Designing a small binder for the ribonuclease P protein of Limosilactobacillus fermentum

This site on the ribonuclease P protein component of Limosilactobacillus fermentum posed a problem of mixed chemistry. Aromatic and aliphatic side chains from a helix and a sheet lay among lysines, arginines and glutamates, so a binder had to cover nonpolar surface while leaving nearby charges with water or a partner. Every structure and binding effect described here was predicted by computation, and none was measured at the bench.

Target sequence: MKKSYRIKKESDFQRVFETHNSVANHKFVIYQMQKPNQPHFRVGISVGKKVGNAVQRGWVKRRIRQTLLEVKPELKQDVDFLVIARKSAADLSMKEIKKNLVHALTLAHLFEEK

Starting binder, 88 residues: NNLTPEEKEKIGNAAISFRFLILEVKHAEEPMTDEDMKDSLRELIEQNGLSKKVAKEVVKHMKKKLSKKDKHAQTLLSLFQEVADEMQ

This is the structural model for those sequences.
Amino acid sequence: MKKSYRIKKESDFQRVFETHNSVANHKFVIYQMQKPNQPHFRVGISVGKKVGNAVQRGWVKRRIRQTLLEVKPELKQDVDFLVIARKSAADLSMKEIKKNLVHALTLAHLFEEK
Amino acid sequence: NNLTPEEKEKIGNAAISFRFLILEVKHAEEPMTDEDMKDSLRELIEQNGLSKKVAKEVVKHMKKKLSKKDKHAQTLLSLFQEVADEMQ
Repeated sequence: MKKSYRIKKESDFQRVFETHNSVANHKFVIYQMQKPNQPHFRVGISVGKKVGNAVQRGWVKRRIRQTLLEVKPELKQDVDFLVIARKSAADLSMKEIKKNLVHALTLAHLFEEK
Repeated sequence: NNLTPEEKEKIGNAAISFRFLILEVKHAEEPMTDEDMKDSLRELIEQNGLSKKVAKEVVKHMKKKLSKKDKHAQTLLSLFQEVADEMQ
């Protein structure tokens, strides 16, 4: 996923966090903020220390990015959002990461309505 | 306060890491202990390559920006100060 799709500035992260607009399932927490006129979404991803060692956290993070790439055409574009992997995400297969992340994104209403 | 551009960049990146740690604590499935939080802060320091000087600057930076009403943020801030003070 291209670097332009990543939130980079601390102030941009702070604004998303300060919305307090979050939803969660057992595996992921999603924060979001409307960004009118933004040409595409931006995302920040965090995999907490309780998920595992650096290798496990890297693996989970890469699978989150892969899921986001796969669903990219279907996601709302005028948004900044955060994906936070919870401890229970530690042992998920790729299939389970995709299922649970898509579910969390759906609860957050981050898919475009047709 | 003679921070290099590299040190300023490290402060910014560490601030982002710290904000995610606040969220991790807030959304933890089991309450994190003080030692869990300190271990996470030590990892934050290591992953961001923070010296003692720069770690103290991150604490100062976050004190200015975080709400005093956010209990999780204030707990982590207090522990970050402790961890920074223990550095060589």

The binder's first helix lay across the site, flanked by a loop and two more helices. Each candidate was made from the incumbent, the best design so far, and inherited no swaps from rejected candidates. Swapped residues are always the binder's, and the partners they touched are the target's.

1. Gly12 to Asn came with Ile16 to Arg. Gly12 had grazed target Glu10, while Ile16 had rested on Glu10 and Phe13. The predicted effect was strongly negative. No reliable complex emerged, perhaps because arginine brought charge into a nonpolar contact, though neither swap was tested alone.

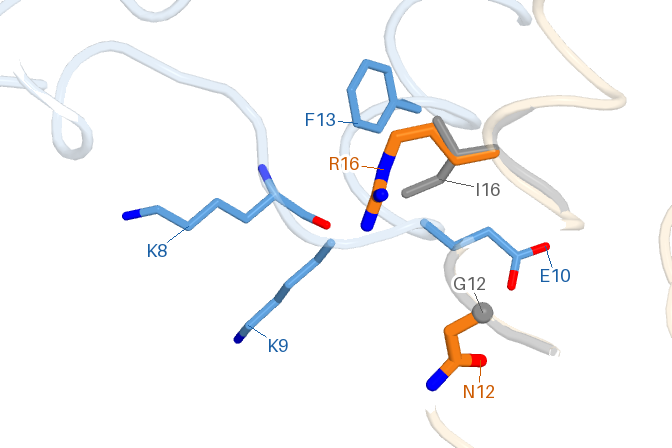
Ile16 to Arg and Gly12 to Asn, overlaid on the earlier pose, with old side chains gray, new ones orange and target residues, including Glu10 and Phe13, blue. Only one of the repeated predictions is pictured each time, with dashes for its possible hydrogen bonds; the discussion ignores those that don't recur across predictions.

2. This candidate combined Leu23 to Tyr, Lys26 to Met, Asp39 to Gln and Lys65 to Thr. Leu23 had contacted target Phe17, Tyr31 and Ile84, the Asp39 backbone had hydrogen-bonded to Lys49, and both swapped lysines had been peripheral. It scored far below the incumbent. Its placement was too uncertain to reveal a cause.

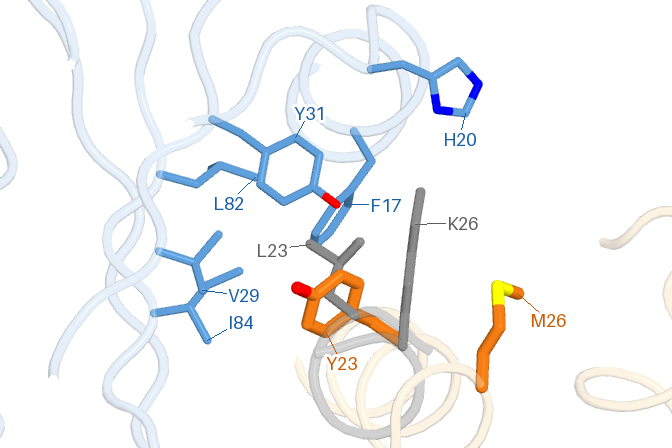
Leu23 to Tyr and Lys26 to Met, with target Phe17, His20 and Tyr31.

3. Glu29 to Leu and Met32 to Tyr altered the loop. Glu29 had leaned on target Arg86 and hydrogen-bonded to Ser88, whereas Met32 had lacked a steady partner. The pair was predicted to improve binding and was carried forward. Leu29 nestled against His26, Arg86 and Ser88, and Tyr32 against Lys50. Basic residues have hydrocarbon stems, and covering these may have outweighed the lost hydrogen bonds.

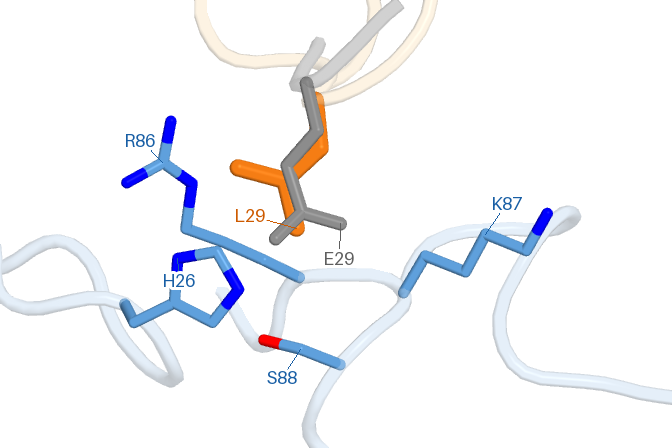
Glu29 to Leu, with target His26, Arg86 and Ser88.

4. Ala15 to Arg accompanied Pro31 to Trp. Ala15 had sat against target Glu10, and Pro31 had brushed Lys50. The candidate came out far behind in the prediction. No dependable arrangement was found, and either bulky replacement could have crowded the interface.

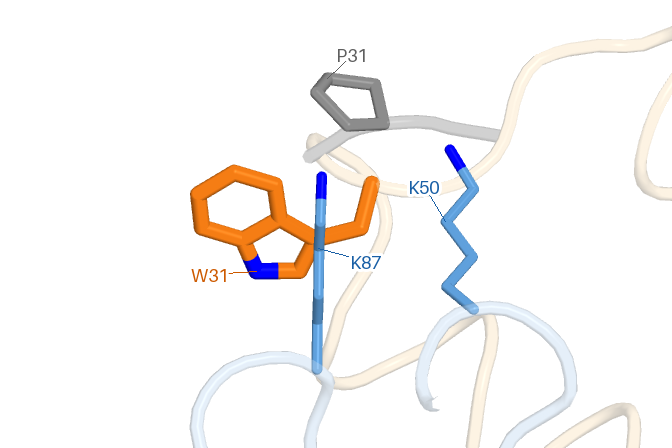
Pro31 to Trp, overlaid on the earlier pose near target Lys50 and Lys87.

5. Leu23 to Val was paired with Glu30 to Arg. Leu23 had covered target Phe17, Tyr31 and Ile84, and Glu30 had formed a salt bridge with Lys87. The predicted effect was negative. Valine kept the same partners, but Arg30 found no steady one, and binder Arg19 and His27 lost polar contacts. Reversing a charge beside a lysine plausibly contributed.

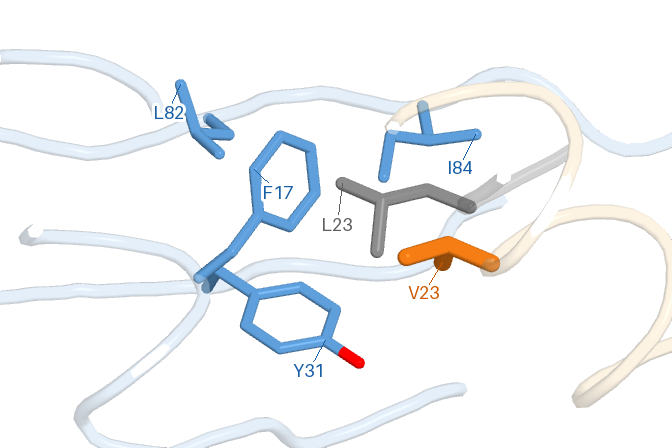
Leu23 to Val, with target Phe17, Tyr31 and Ile84.

6. The swaps were Gly12 to His, Phe20 to Glu, Leu29 to Tyr and Lys65 to Tyr. Phe20 had lain against target Phe13, Gly44, Ile45, Ser46 and Leu82, and Leu29 against His26, Arg86 and Ser88; the others had made only glancing contact. By the score, the candidate was far inferior. It could not be placed reliably, and a carboxylate in the largely nonpolar seat of Phe20 was a likely liability.

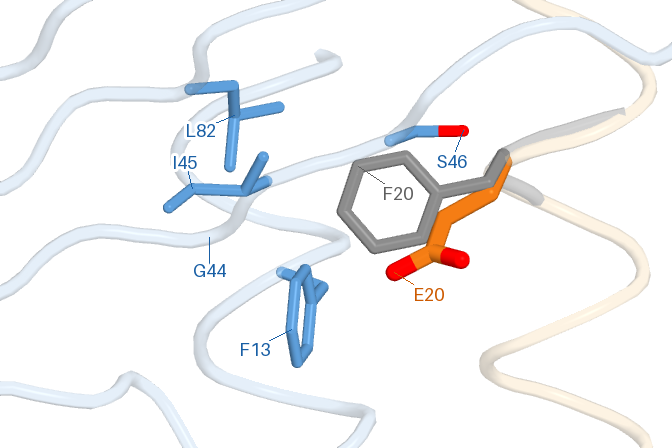
Phe20 to Glu, overlaid on the earlier pose near target Phe13, Ser46 and Leu82.

7. Leu29 to Lys came with Glu43 to Pro. Leu29 had touched target His26, Arg86 and Ser88, while Glu43, in the second helix, had formed salt bridges with Lys49 and Arg57. The pair was predicted to impair binding severely. Lys29 made only a hydrogen bond to His26, and both bridges vanished. Proline may have distorted the helix, and lysine probably suited its basic surroundings poorly.

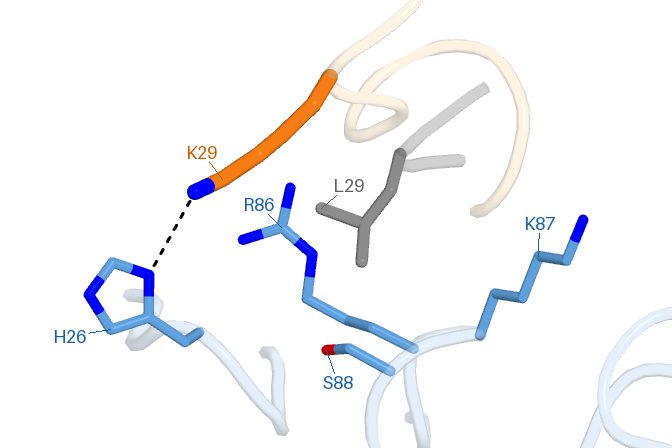
Leu29 to Lys, with target His26, Arg86 and Lys87.

8. Gly12 to Ala, near target Glu10, joined Leu29 to Gln, at the contact with His26, Arg86 and Ser88. The candidate scored about level with the incumbent, which stayed. Gln29 still leaned on Arg86 and hydrogen-bonded to Ser88 and nearby target backbone, while binder Glu30 gained a salt bridge to Lys50. Polar contacts apparently offset the lost packing.

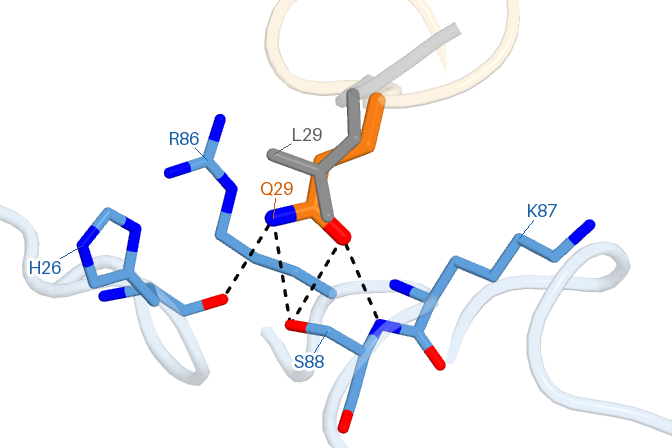
Leu29 to Gln, with target His26, Arg86, Lys87 and Ser88.

9. This candidate carried Ala15 to Asn, Glu24 to Val, His27 to Ile and Tyr32 to Glu. His27 had touched target Val29 and hydrogen-bonded to Tyr31 and, through its backbone, Arg86; the others had met Glu10, Gly48 and Lys50, respectively. The predicted effect was strongly negative. Without a trustworthy complex, loss of the histidine was only one possible cause.

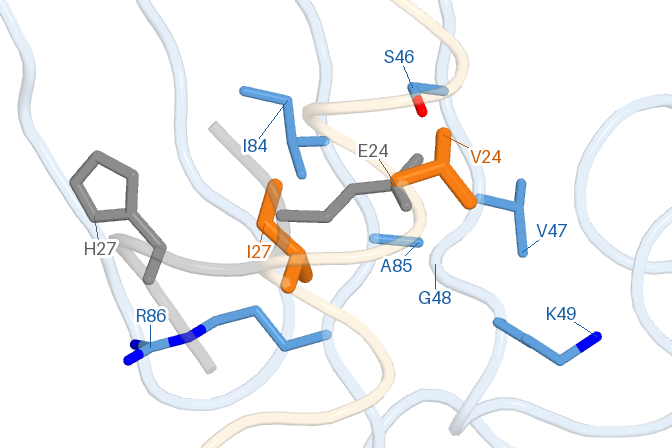
His27 to Ile and Glu24 to Val, overlaid on the earlier pose near target Gly48, Ile84 and Arg86.

10. Phe20 to Trp enlarged the ring lying against target Phe13 and the sheet, and Leu29 to Glu restored the original residue beside Arg86. The candidate came out behind in the prediction. Trp20 kept the old partners and added Ile84, while Glu29 regained hydrogen bonds to Ser88 but left His26. Either a tight fit for the indole or the loss of leucine's packing could have been responsible.

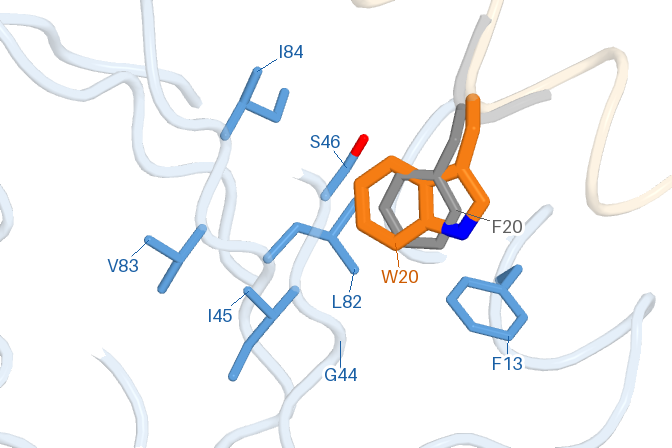
Phe20 to Trp, with target Phe13, Leu82 and Ile84.

11. Glu30 to Asp shortened the acid paired with target Lys87, and Lys60 to Gln changed a third-helix residue with no steady partner. The result was superior by the score and became the incumbent. Asp30 kept the bridge, and Gln60 stayed unengaged. Binder Lys65 settled against Glu10, while Arg19 lost its polar links to Glu10 and Gln14. These contacts did not clearly explain the gain.

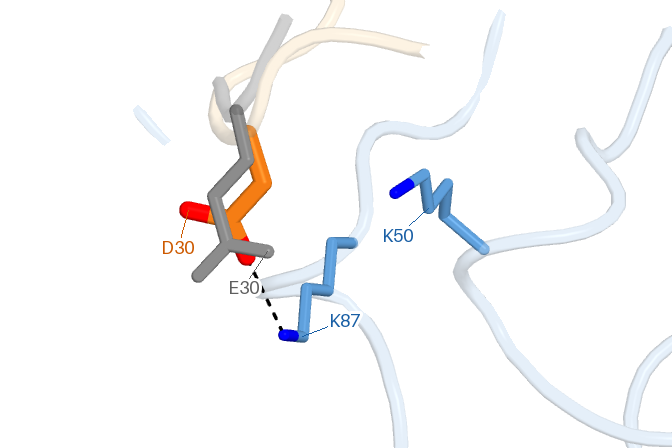
Glu30 to Asp, with target Lys50 and Lys87.

12. Phe20 to Glu was combined with Glu24 to Asp. Phe20 had spanned target Phe13 and the sheet, and Glu24 had touched Gly48 and hydrogen-bonded to Ser46. The swaps were predicted to impair binding greatly. Asp24 preserved its contacts, but Glu20 reached only Phe13 and Ser46, suggesting that lost packing and the cost of burying a charge were to blame.

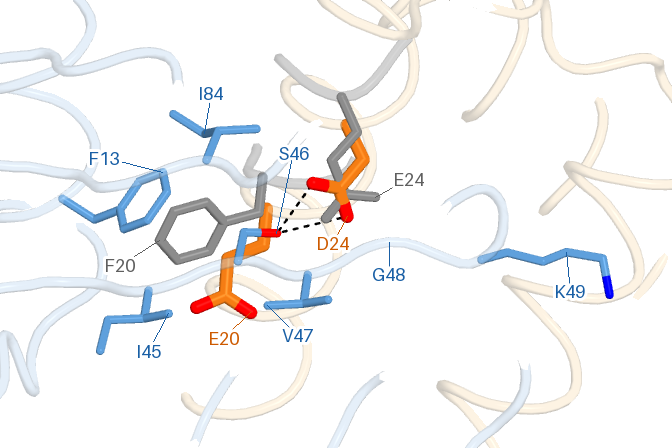
Phe20 to Glu and Glu24 to Asp, with target Phe13, Ser46 and Gly48.

13. His27 to Leu accompanied Leu29 to Glu. His27 had engaged target Val29, Tyr31 and Arg86, and Leu29 had rested on Arg86 and Ser88. The candidate scored far below the incumbent. Leu27 touched only Ile84, and Glu29 formed a salt bridge with Arg86. That ion pair seemingly could not make up for the lost packing and the histidine's hydrogen bonds.

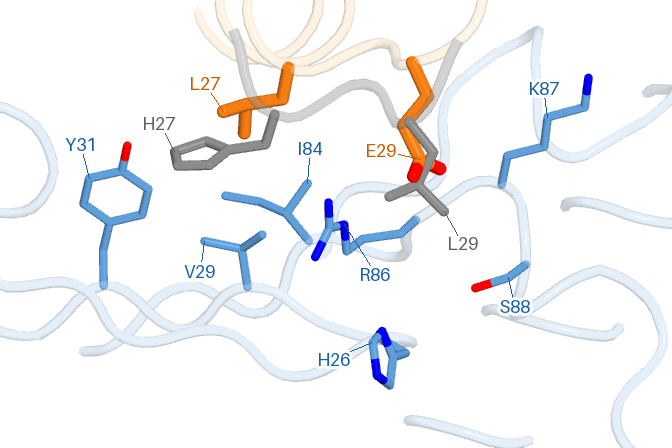
His27 to Leu and Leu29 to Glu, with target Val29, Tyr31, Ile84 and Arg86.

14. Ala15 to Gly, Arg19 to Met, Asp36 to Glu and Asp70 to Asn came together. Ala15 had touched target Glu10, Arg19 had lain along Gln14 and Phe17, Asp36 had paired with Lys50, and Asp70 had grazed Phe17. The predicted effect was positive, and all four swaps were kept. Met19 added Phe13 to the old partners, Glu36 retained the salt bridge, and binder Asp30 and Lys65 gained hydrogen bonds to Lys50 and Gln14, respectively. An uncharged, flexible chain plausibly suited the aromatic patch, although its share was not isolated.

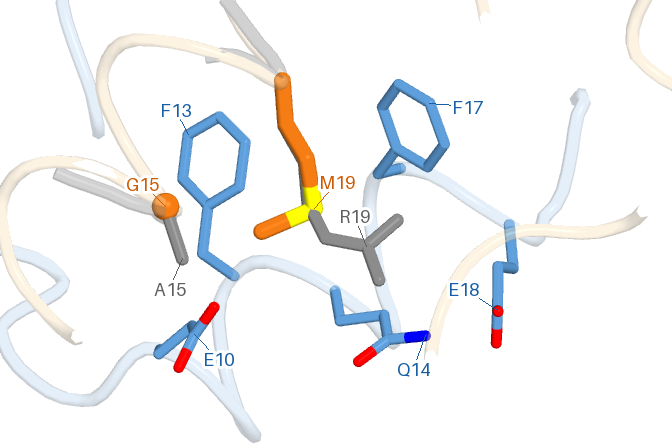
Arg19 to Met and Ala15 to Gly, with target Glu10, Phe13, Gln14 and Phe17.

15. The swaps were Phe20 to His, Lys26 to Tyr, Glu36 to Tyr and His61 to Asn. Phe20 had covered target Phe13 and the sheet, Lys26 had brushed Tyr31, Glu36 had paired with Lys50, and His61 had hydrogen-bonded to Glu10. In the prediction, the candidate came out far behind. The binder's new His20 hydrogen-bonded to Ser46 but lost most sheet contacts, Tyr36 merely leaned on Lys50, and Asn61 disengaged. Several losses probably added up.

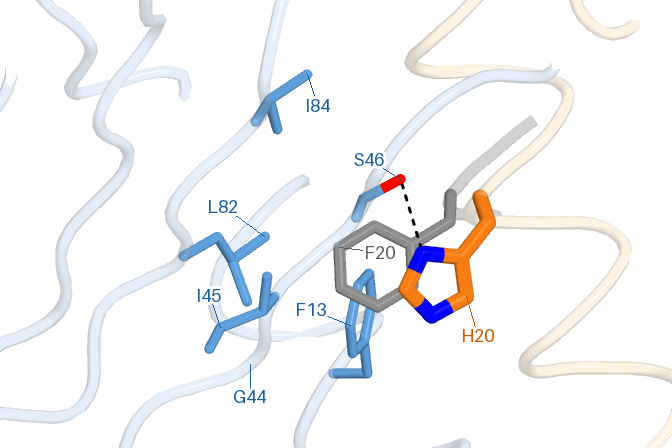
Phe20 to His, with target Phe13, Ser46, Leu82 and Ile84.

16. Gly15 to Asn came with Leu23 to Tyr. Gly15 had scarcely reached target Glu10, while Leu23 had contacted Phe17, Tyr31 and Ile84. The predicted effect was roughly neutral, and the incumbent stood. Asn15 hydrogen-bonded to Glu10, and Tyr23 kept both aromatic partners but lost Ile84, so gain and loss may have cancelled. Tyrosine was thus tolerable here, a caution against blaming it alone for candidate 2.

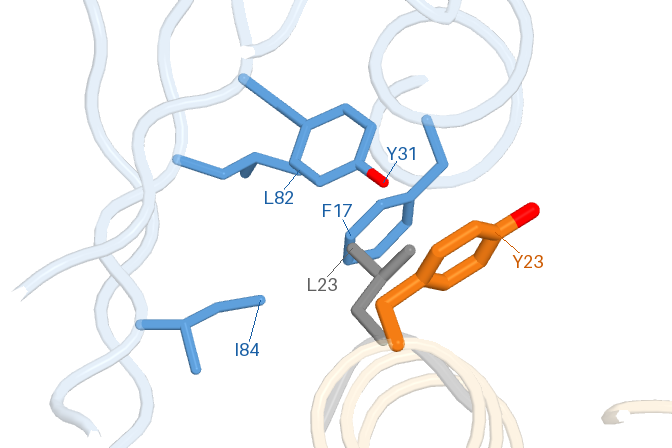
Leu23 to Tyr, with target Phe17, Tyr31 and Ile84.

17. Ile16 to Leu was paired with Tyr32 to Phe. Ile16 had touched target Glu10 and Phe13, and Tyr32 had lain on Lys50. The candidate was inferior by the score. Phe32 kept its contact, but Leu16 left Glu10, and binder Phe20 lost Leu82 and Ile84. Different branching at position 16 may have shifted the helix, though the missing tyrosine hydroxyl could also have mattered.

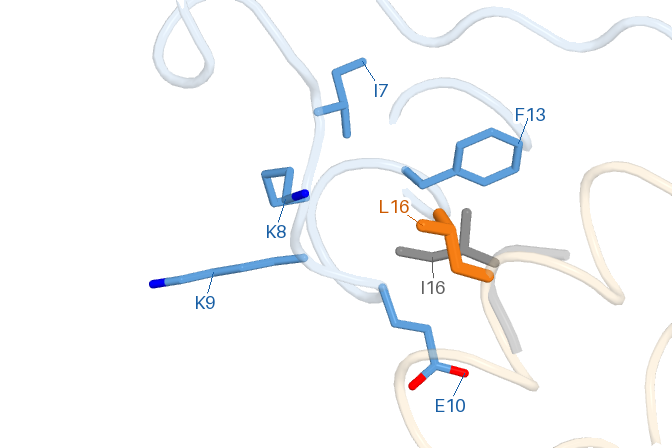
Ile16 to Leu, with target Glu10 and Phe13.

18. Tyr32 to Asp joined Glu43 to Asp. Tyr32 had rested on target Lys50, and Glu43 had touched Lys49 and formed a salt bridge with Arg57. The prediction was essentially a tie, and neither swap was kept. Asp32 paired with Lys50, and Asp43 with Lys49 instead of Arg57. These flexible basic side chains apparently accepted alternative partners.

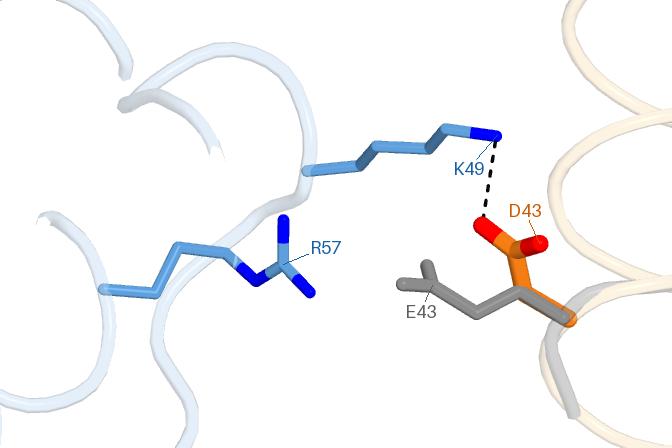
Glu43 to Asp, with target Lys49 and Arg57.

19. Phe20 to Trp and Leu23 to Phe enlarged neighbors on the first helix, which had covered target Phe13, Phe17 and the adjoining sheet. The candidate scored far below the incumbent. Trp20 lost Ile84, Phe23 added Leu82, and binder Lys26 gained a hydrogen bond to Tyr31. The contacts alone did not explain so large a drop, but two bigger rings may have overfilled the space.

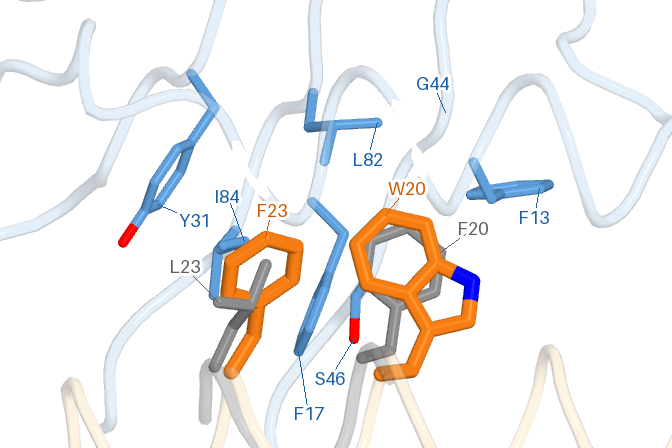
Phe20 to Trp and Leu23 to Phe, with target Phe13, Phe17, Tyr31, Leu82 and Ile84.

The best design was candidate 14, which also carried the swaps of candidates 3 and 11. It scored far above the starting binder, and its interface was predicted with confidence.

Final sequence: NNLTPEEKEKIGNAGISFMFLILEVKHALDPYTDEEMKDSLRELIEQNGLSKKVAKEVVQHMKKKLSKKNKHAQTLLSLFQEVADEMQ

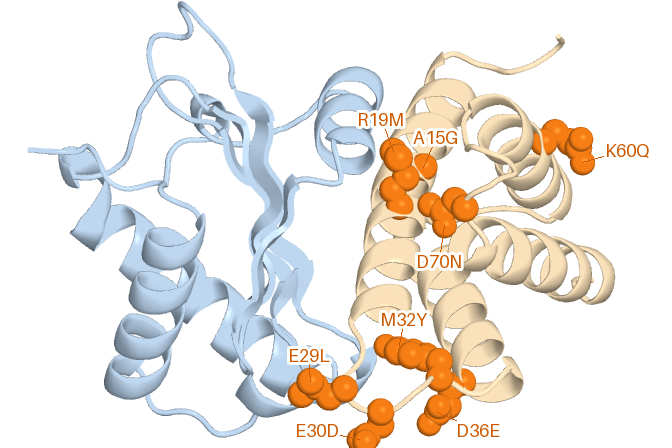
The whole final complex, with the target pale blue, the binder pale orange and side chains that differ from the start as orange spheres.

For this target, the predictions favored a closely fitted nonpolar face on the binder's first helix: Ile16, Met19, Phe20 and Leu23 against target Phe13, Phe17 and the sheet. Binder Glu24 and His27 added hydrogen bonds to target Ser46 and Tyr31. In the binder's loop, uncharged leucine or glutamine suited position 29, and tyrosine or aspartate served at 32. Acids at binder positions 30, 36 and 43 met the target's basic rim of Lys87, Lys50, Lys49 and Arg57.

The predictions disfavored candidates with a charged, polar or larger residue at binder position 20, a replacement for Ile16 or His27, a charge at 29, arginine at 30 or proline at 43. Because swaps always came in groups, each preference remained an inference, but together they pointed to a snug hydrophobic center with acidic side chains facing the basic rim.